A leucine on a strand near the N terminus of RelE, a bacterial addiction module toxin, offered the starting nanobody both a backbone to pair with and a nonpolar side chain to cover. All structures, gains, losses and neutral effects described here were computed, not measured.

Target sequence: MRELLVSTLFKKDMKRAAKRGKDPAKLDRIINKIVAKEPLEFRHRPHRLSGDWTPCWECHIEPDWLLIWDEDEESVTLVRTGTHSDLFD

Starting nanobody: DVQLVESGGGLVQPGGSLRLSCAASGRTFSIYSMGWFRQAPGKEREFIGAIRLESGLRYYAVSEKGRFTISRDNSKNTLYLQMNSLRPEDTAVYYCAARTSPSPFLLILGYAYWGQGTLVTVSS

Computed backbone of the complex, before any changes:
């Protein structure tokens, strides 16, 4: 079983998501699949990011609620979560 | 209705190792996750890592990657923290904590029960 690592920025992002009323169970389900190397459902549209975000992955928890993570054989690192505006503007 | 007691703290030299224990008692069937935190003098309490009891998923602050390992003995309701390659900056009071309800914040929030702490001093 791979380990989960949490960045300092992710902790801040989660506090903001909670203030906005986001449902953490949706995020938890996606994280469990990523850690288990199970495929995500199509609606989450997982894909690689480029540029400054390389080699991170991104998916959509909801249409405007994103999860950014990095992974290797031993661990999954939760990097950021939030809206497109939060993360890219 | 959950009690946590840490043990195993003490004085250790730099580069040394130490294993902390946390014994849980009371309504232990209600525990969803257990974790370790620490607080150095003059600093805020910081998260080290935790384990979800149902799945066994372990999660750590990135800063502690590779030096600290969390494990659990289900038969004794005991959580462990194995600390290796200790440094003077690891000197702190180490706290065990438990969460008894599903947390809306998966990772490091919602810990309602705390032990009294065990002191770890890393010094030559």
């Amino acid at each position: 079983m791979r380990e989960l690592l949490v960045s300092t920025l992710f902790k801040k992002d989660m506090k903001r998501a909670a203030k906005r009323g986001k449902d953490p169970a949706k995020l938890d389900r996606i994280i469990n699949k990523i850690v288990a190397k199970e495929p995500l459902e199509f609606r989450h549209r997982p894909h690689r990011l480029s540029g400054d975000w390389t080699p991170c992955w991104e998916c959509h928890i909801e249409p405007d609620w994103l999860l950014i993570w990095d992974e290797d054989e031993e661990s999954v690192t939760l990097v950021r979560t939030g809206t497109h505006s939060d993360l890219f503007d | 209705d959950v009690q946590l007691v840490e043990s195993g703290g003490g004085l250790v030299q730099p580069g040394g190792s130490l294993r902390l224990s946390c014994a849980a008692s009371g309504r232990t069937f209600s525990i969803y996750s257990m974790g370790w935190f620490r607080q150095a003098p003059g600093k805020e309490r910081e998260f080290i890592g935790a384990i979800r009891l149902e799945s066994g998923l372990r999660y750590y602050a990135v800063s502690e990657k590779g030096r600290f390992t969390i494990s659990r003995d289900n038969s004794k309701n005991t959580l462990y923290l194995q600390m290796n390659s200790l440094r003077p900056e690891d000197t702190a009071v180490y706290y065990c904590a438990a969460r008894t309800s599903p947390s809306p914040f998966l990772l490091i929030l919602g810990y309602a029960y705390w032990g009294q702490g065990t002191l770890v001093t890393v010094s030559s």

Residues are numbered sequentially along each chain, not by an antibody scheme. That leucine, target Leu4, formed backbone hydrogen bonds with binder Arg58 and Tyr60, and the pairing continued from binder Tyr60 and Val62 to target Val6. The binder's CDR3 loop lay against the target's helices, from Lys11 to Leu27. Each design was made from the best one so far, called the parent, and compared with it.

## Design 1: Y32N

Y32N, in CDR1, ranked far higher than the starting nanobody and became the parent. Neither tyrosine nor the smaller asparagine held a steady contact with the target, so the interface contacts did not explain the gain.

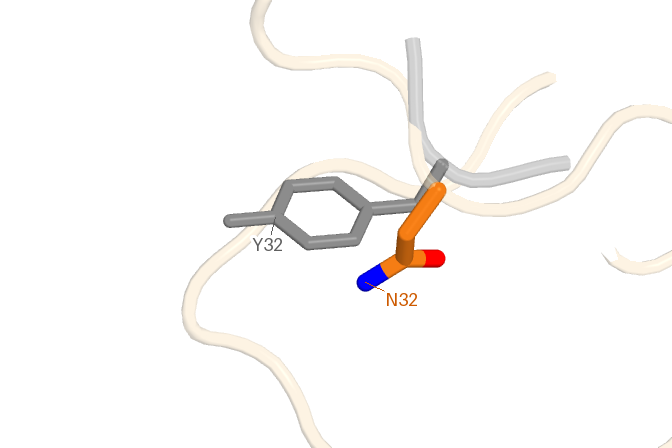
Y32N is shown with the old side chain gray and the new one orange; target residues, blue in close-ups, are too distant to appear. Each close-up shows one of several predicted models, with close polar atoms joined by dashes; the text follows the consensus of the predictions, so the two can differ.

## Design 2: R52N

The CDR2 mutation R52N weakened predicted binding and was dropped. Arginine had formed a salt bridge with target Asp28 and a hydrogen bond to target Asn32, both on a helix. The shorter, neutral asparagine kept neither, although that alone did not establish the cause of the decline.

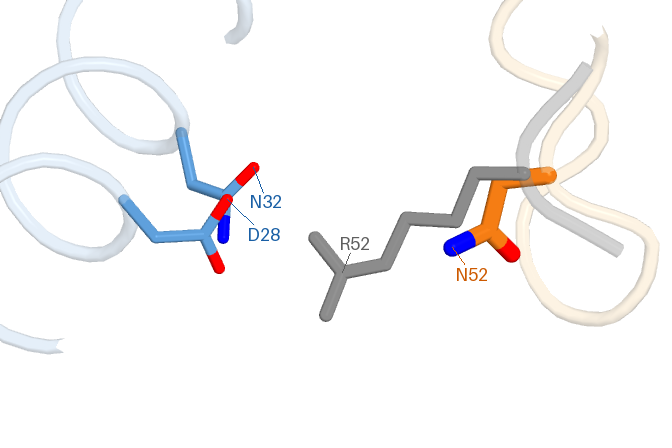
R52N is shown with target Asp28 and Asn32.

## Design 3: R52K

R52K also ranked lower than the parent. Lysine preserved the positive charge and the salt bridge with target Asp28 but lost the hydrogen bond to target Asn32. Charge pairing was evidently not enough to reproduce arginine's result.

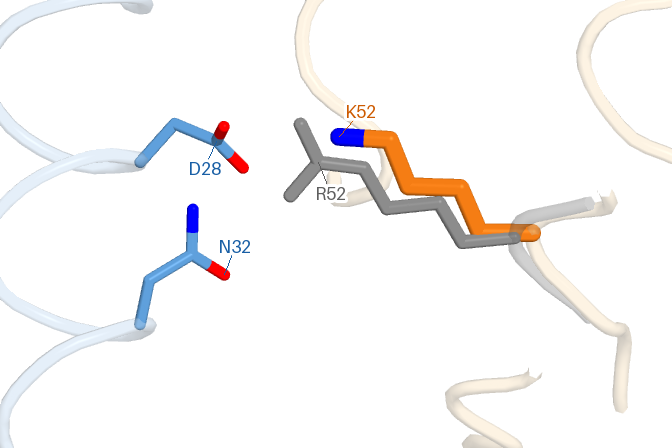
R52K is shown beside target Asp28 and Asn32.

## Design 4: L107W

L107W, in CDR3, gave a poorer predicted binder and was not kept. Leucine had rested against target Phe10 and Met14, whereas tryptophan met the target's strand residues Leu4 and Leu78. The bulky ring may have been unable to fit against the helix as leucine did.

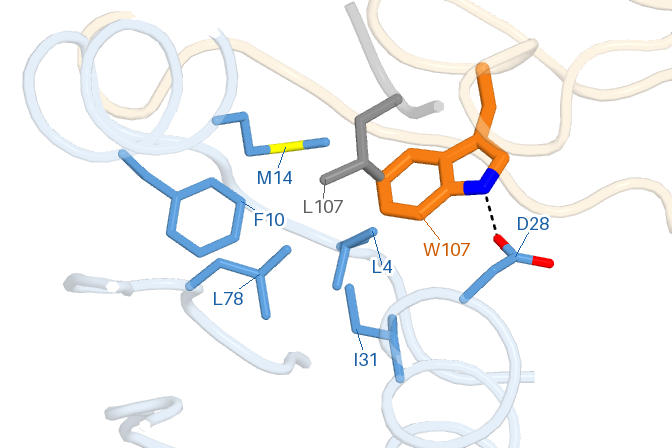
L107W is shown among target Leu4, Phe10, Met14, Asp28, Ile31 and Leu78.

## Design 5: S55Y

With S55Y in CDR2, predicted binding was weaker, and the parent stood. Serine had only grazed target Met1, and tyrosine found no lasting partner. Binder Leu57 also lost its contact with target Met1, suggesting that the larger residue disturbed the loop's fit at the target's N terminus.

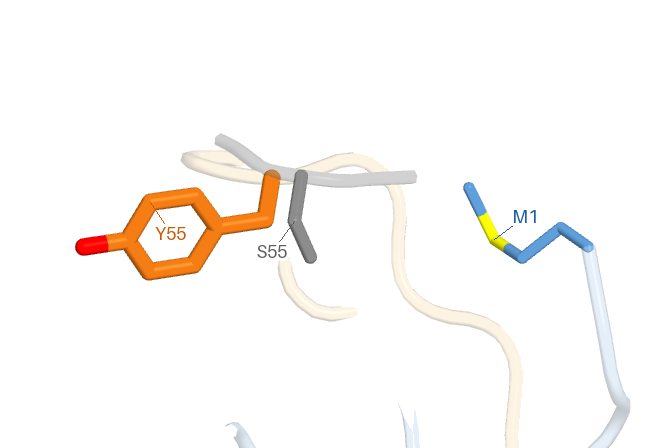
S55Y is shown with target Met1.

## Design 6: Y111Q

The CDR3 mutation Y111Q ranked higher and was carried forward. Neither residue engaged the target steadily, but other contacts shifted. Binder Ser103 replaced Pro104 against target Pro24, and binder Phe105 reached target Ile31, while binder Tyr60 and Leu107 lost target Leu5 and Met14, respectively. The benefit was probably indirect, perhaps through a resettling of CDR3.

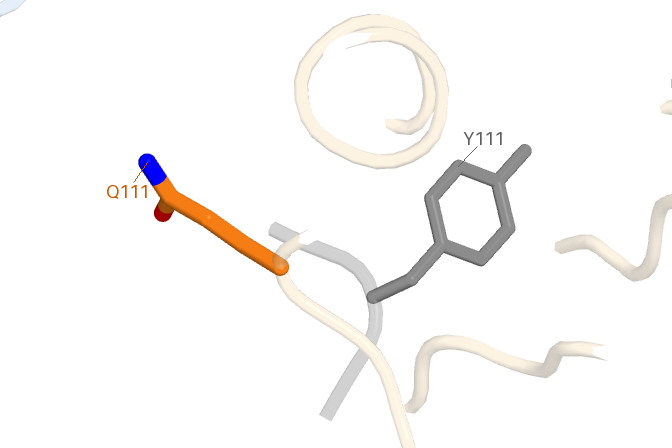
Y111Q is shown with no target residue near enough to draw.

## Design 7: L57F

Predicted binding was much weaker with L57F in CDR2, which was discarded. Phenylalanine retained leucine's contacts with target Met1 and Leu4 and added Val35, while binder Ser103 lost target Pro24. The rigid ring may have suited this nonpolar patch less well than leucine's branched chain, despite reaching further.

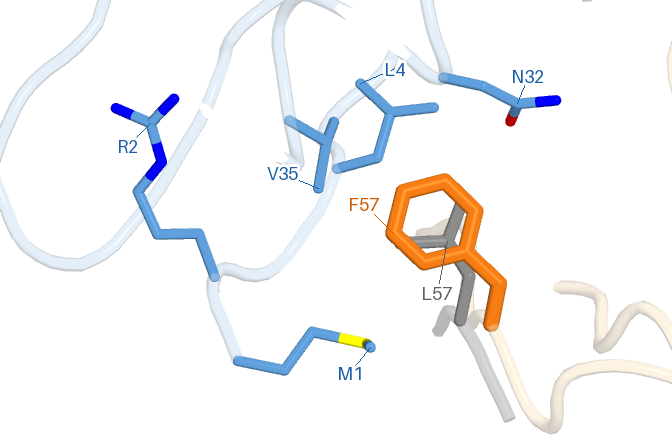
L57F is shown with target Met1, Arg2, Leu4, Asn32 and Val35.

## Design 8: R52E

R52E produced a better predicted binder and became the parent. Glutamate gave up arginine's bonds to target Asp28 and Asn32 and made no steady contact of its own. Elsewhere, binder Glu44 gained a salt bridge with target Lys15, and binder Pro104 and Phe105 met target Asp28 and Ala18, respectively. Binder Leu57, Ser103 and Phe105 lost their respective contacts with target Leu4, Pro24 and Ile31. The charge reversal may have favored a different seating of the nanobody, in which the original salt bridge was dispensable.

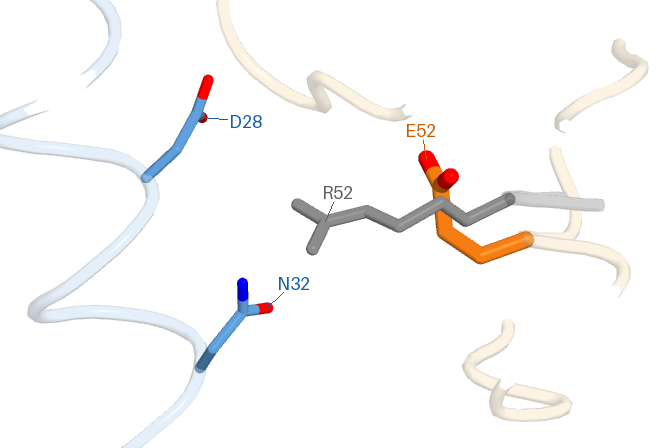
R52E is shown near target Asp28 and Asn32.

## Design 9: E52N, R99S and P104I

Combining E52N in CDR2 with R99S and P104I in CDR3 strengthened predicted binding, and all three were kept. None of the new residues held a steady target contact, although proline had touched target Asp28. Binder framework residue Phe47 now lay against target Val6 and Lys11, and binder Leu57 regained target Leu4. The salt bridge from binder Glu44 disappeared, as did the contacts of binder Phe105 with target Ala18 and Pro24. No single mutation could be credited, and binder Asn52 had ranked below arginine in an earlier background.

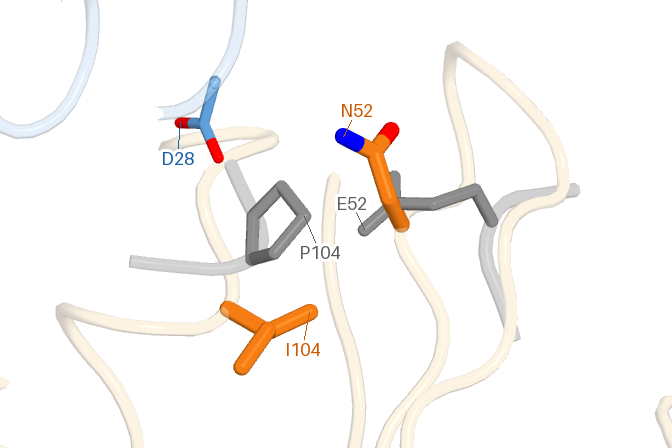
P104I and E52N are shown with target Asp28.

## Design 10: S55P, R58S and L106I

S55P and R58S in CDR2, together with L106I in CDR3, ranked lower and were set aside. Binder Ser58 kept the backbone hydrogen bond to target Leu4 but lost arginine's salt bridge with target Glu3, and binder Leu57 lost target Val35. Binder positions 55 and 106 only brushed the target before and after. Changes along the paired strand were thus a plausible cause, though not an isolated one.

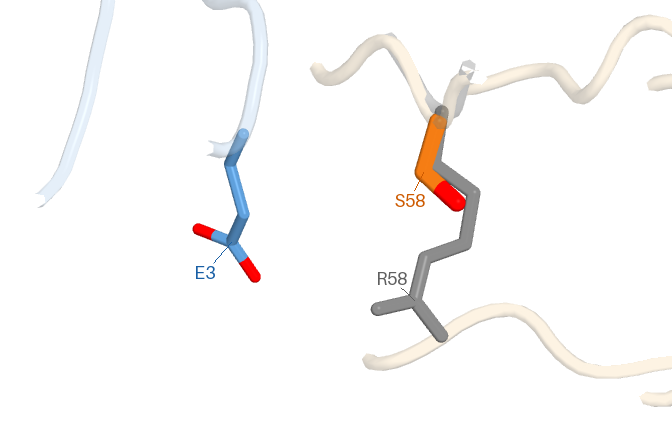
R58S is shown with target Glu3.

## Design 11: R58H

R58H left predicted binding about the same, so the parent was retained. Histidine maintained the backbone hydrogen bond to target Leu4 without the salt bridge to target Glu3. That charge pair therefore appeared not to be essential.

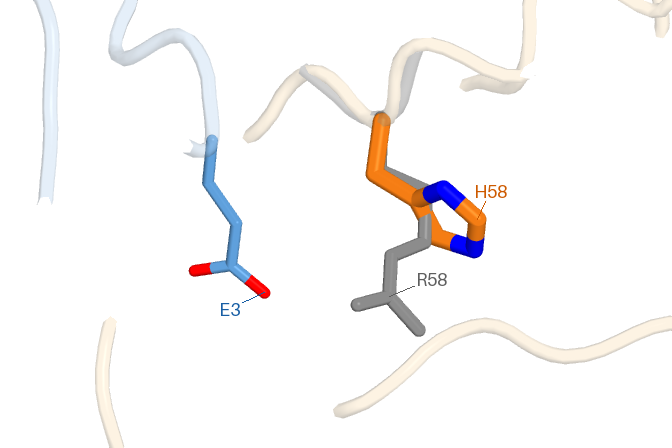
R58H is shown beside target Glu3.

## Design 12: Y59E

The CDR2 mutation Y59E ranked far lower than the parent. Glutamate still touched target Leu4 and Val6, and binder Tyr60 gained target Leu5. Placing a charge against nonpolar side chains may have been costly, as may losing tyrosine's particular shape and hydroxyl group.

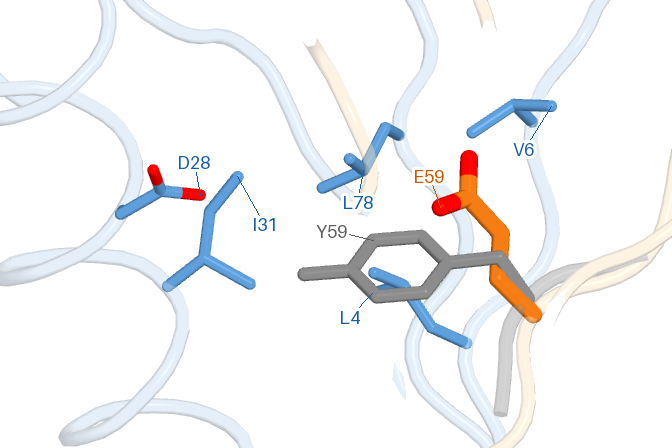
Y59E is shown among target Leu4, Val6, Asp28, Ile31 and Leu78.

## Design 13: G56S, L57Y and S103G

G56S and L57Y in CDR2, with S103G in CDR3, made a much poorer predicted binder than the parent. Binder position 56 stayed marginal to target Met1, while Tyr57 kept leucine's partners and added target Asn32. Binder Gly103 lacked the hydrogen bond that serine had made to target Asp28, and binder Phe105 lost target Phe10. The aromatic substitution echoed L57F, but the missing hydrogen bond or the loss of a flexible CDR2 glycine could also have contributed.

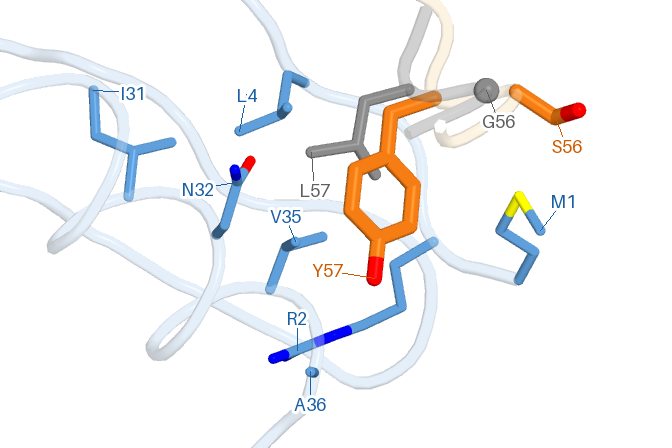
L57Y and G56S are shown with target residues including Met1, Leu4, Asn32 and Val35.

## Design 14: L57K, Y59W and I108A

With L57K and Y59W in CDR2 and I108A in CDR3, the design ranked far lower and was dropped. In the parent, these positions had covered target Met1, Leu4, Val6, Lys11 and Val35. The new complex could not be modelled reliably, so its contacts offered no explanation. Adding charge, enlarging a ring and trimming a side chain may together have disrupted too much packing.

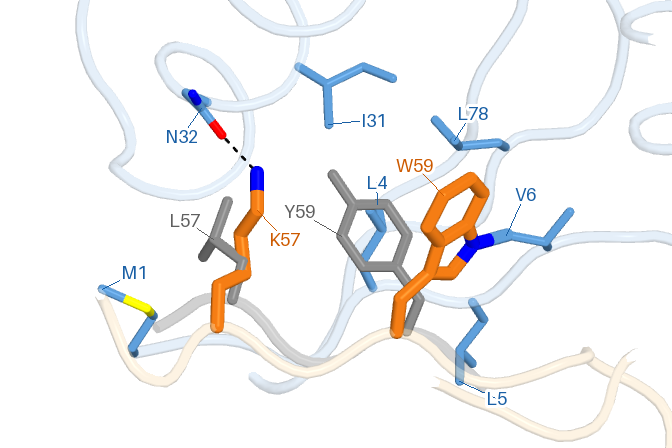
Y59W and L57K are shown with target residues including Met1, Leu4, Val6 and Ile31.

## Design 15: G56R, L57K and I108M

G56R, L57K and I108M together sharply weakened predicted binding and were not kept. Binder Arg56 found no steady partner. Binder Lys57 retained target Leu4 and hydrogen-bonded to target Asn32 but lost Met1 and Val35. In CDR3, Met108 added target Val6 to its contact with Lys11, which binder Phe47 no longer touched. Exchanging nonpolar coverage for charge in CDR2 was a plausible, unisolated cause.

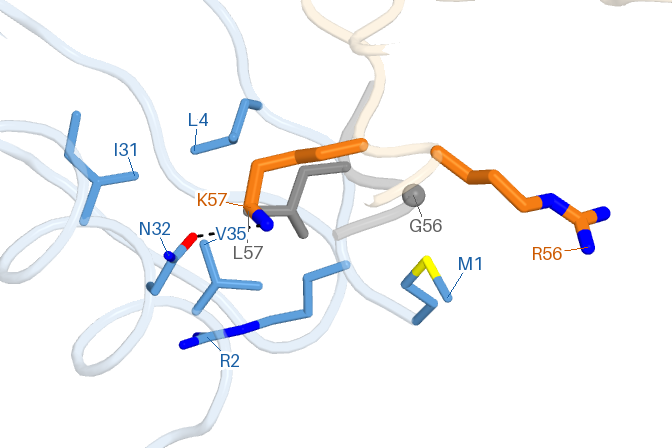
L57K and G56R are shown with target residues including Met1, Leu4, Asn32 and Val35.

## Design 16: R58S

On its own, R58S ranked lower than the parent. Serine lost both the salt bridge with target Glu3 and the backbone hydrogen bond to target Leu4. Binder Leu57, Tyr60 and Val62 also lost packing against target Val35, Glu3 and Val6, respectively. Because histidine had been tolerated, a loosened strand pairing seemed a likelier reason than the missing charge.

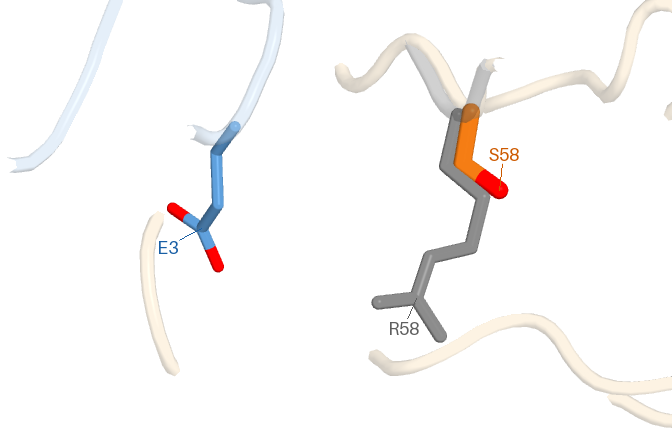
R58S is shown next to target Glu3.

## Design 17: L57M, R58L and S103G

Predicted binding was far weaker with L57M, R58L and S103G, leaving the parent in place. Binder Met57 kept leucine's partners, and Leu58 held the backbone bond to target Leu4 without the salt bridge to target Glu3. Binder Gly103 again lacked the hydrogen bond to target Asp28, and binder Val62 lost packing against target Val6. The decline could not be divided among the mutations.

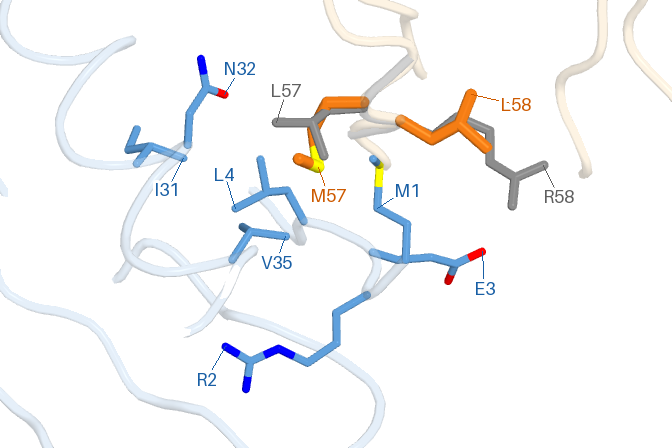
L57M and R58L are shown with target residues including Met1, Glu3, Leu4 and Val35.

## Design 18: Y59F

Y59F, which removed only a hydroxyl group, gave a much poorer predicted binder and was discarded. Phenylalanine kept target Leu4 but lost target Val6, as did binder Phe47. Together with Y59E, this suggested that the site favored the whole tyrosine side chain. The hydroxyl may have helped position the ring, although no hydrogen bond from it to the target was identified.

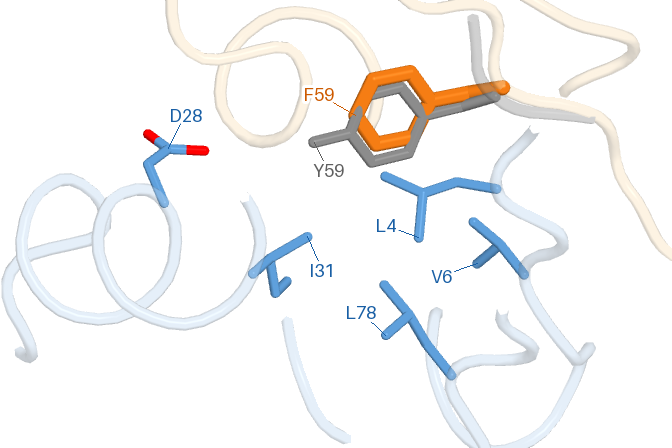
Y59F is shown with target Leu4, Val6, Asp28, Ile31 and Leu78.

## Design 19: L109W

L109W, in CDR3, ranked about level with the parent and was not adopted. Tryptophan kept target Lys15 and Ala18, added Met14 and Pro24, and hydrogen-bonded to the target's Met14 backbone. However, binder Phe105 lost target Asp28 and Leu78, and binder Ile108 lost target Lys11. The gains and losses may have cancelled.

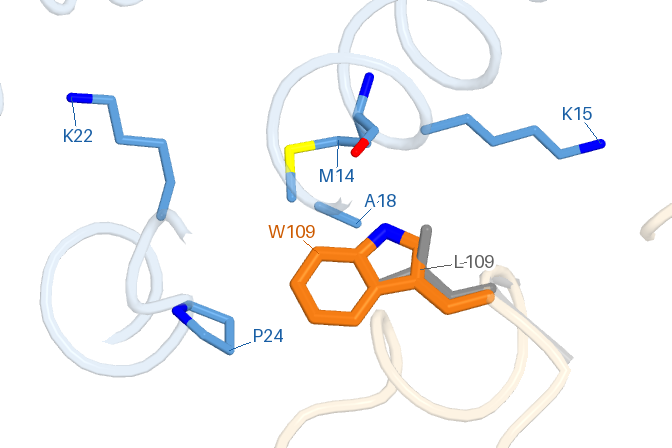
L109W is shown with target Met14, Lys15, Ala18, Lys22 and Pro24.

## The best design and what the predictions favor

Design 9 was the best overall and ranked far higher than the starting nanobody. It carried Y32N, R52N, R99S, P104I and Y111Q, and its interface was predicted with confidence.

Final sequence: DVQLVESGGGLVQPGGSLRLSCAASGRTFSINSMGWFRQAPGKEREFIGAINLESGLRYYAVSEKGRFTISRDNSKNTLYLQMNSLRPEDTAVYYCAASTSPSIFLLILGQAYWGQGTLVTVSS

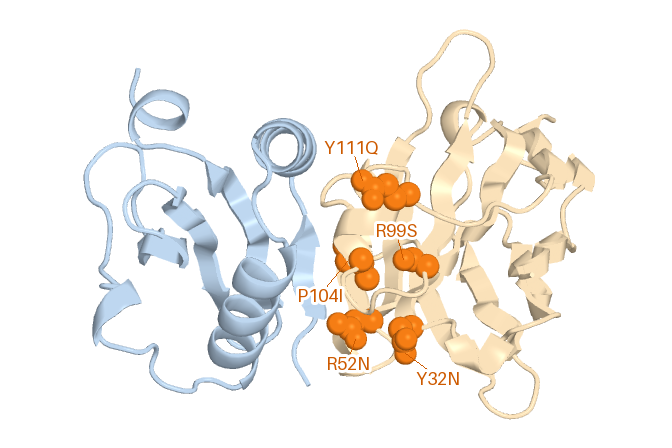
The final complex is shown with the target pale blue, the binder pale orange and side chains that differ from the start as orange spheres.

The predictions favor a binder that pairs its backbone with target Leu4 and Val6 through positions 58, 60 and 62. Beside that pairing, they favor leucine at binder position 57, against target Met1, Leu4 and Val35, and tyrosine at 59, against target Leu4 and Val6. Binder position 58 accepts arginine or histidine, and Phe47 bridges target Val6 and Lys11.

On the helical side, binder Phe105 supplies a nonpolar ring among target Phe10, Met14, Leu27, Ile31 and Leu78, although it was never varied. Binder Ser103 offers a hydrogen bond to target Asp28, and binder Ile108 covers target Lys11; both were changed only in combinations. Leucine or tryptophan serves at binder position 109.

The predictions disfavor phenylalanine at binder position 57, serine at 58, glutamate or phenylalanine at 59, tyrosine at 55 and tryptophan at 107. Extra contacts alone did not ensure a higher rank, and every retained mutation introduced a residue without a steady target contact. The predictions thus favor preserving the residues along the target's strand while varying the loop positions around the interface.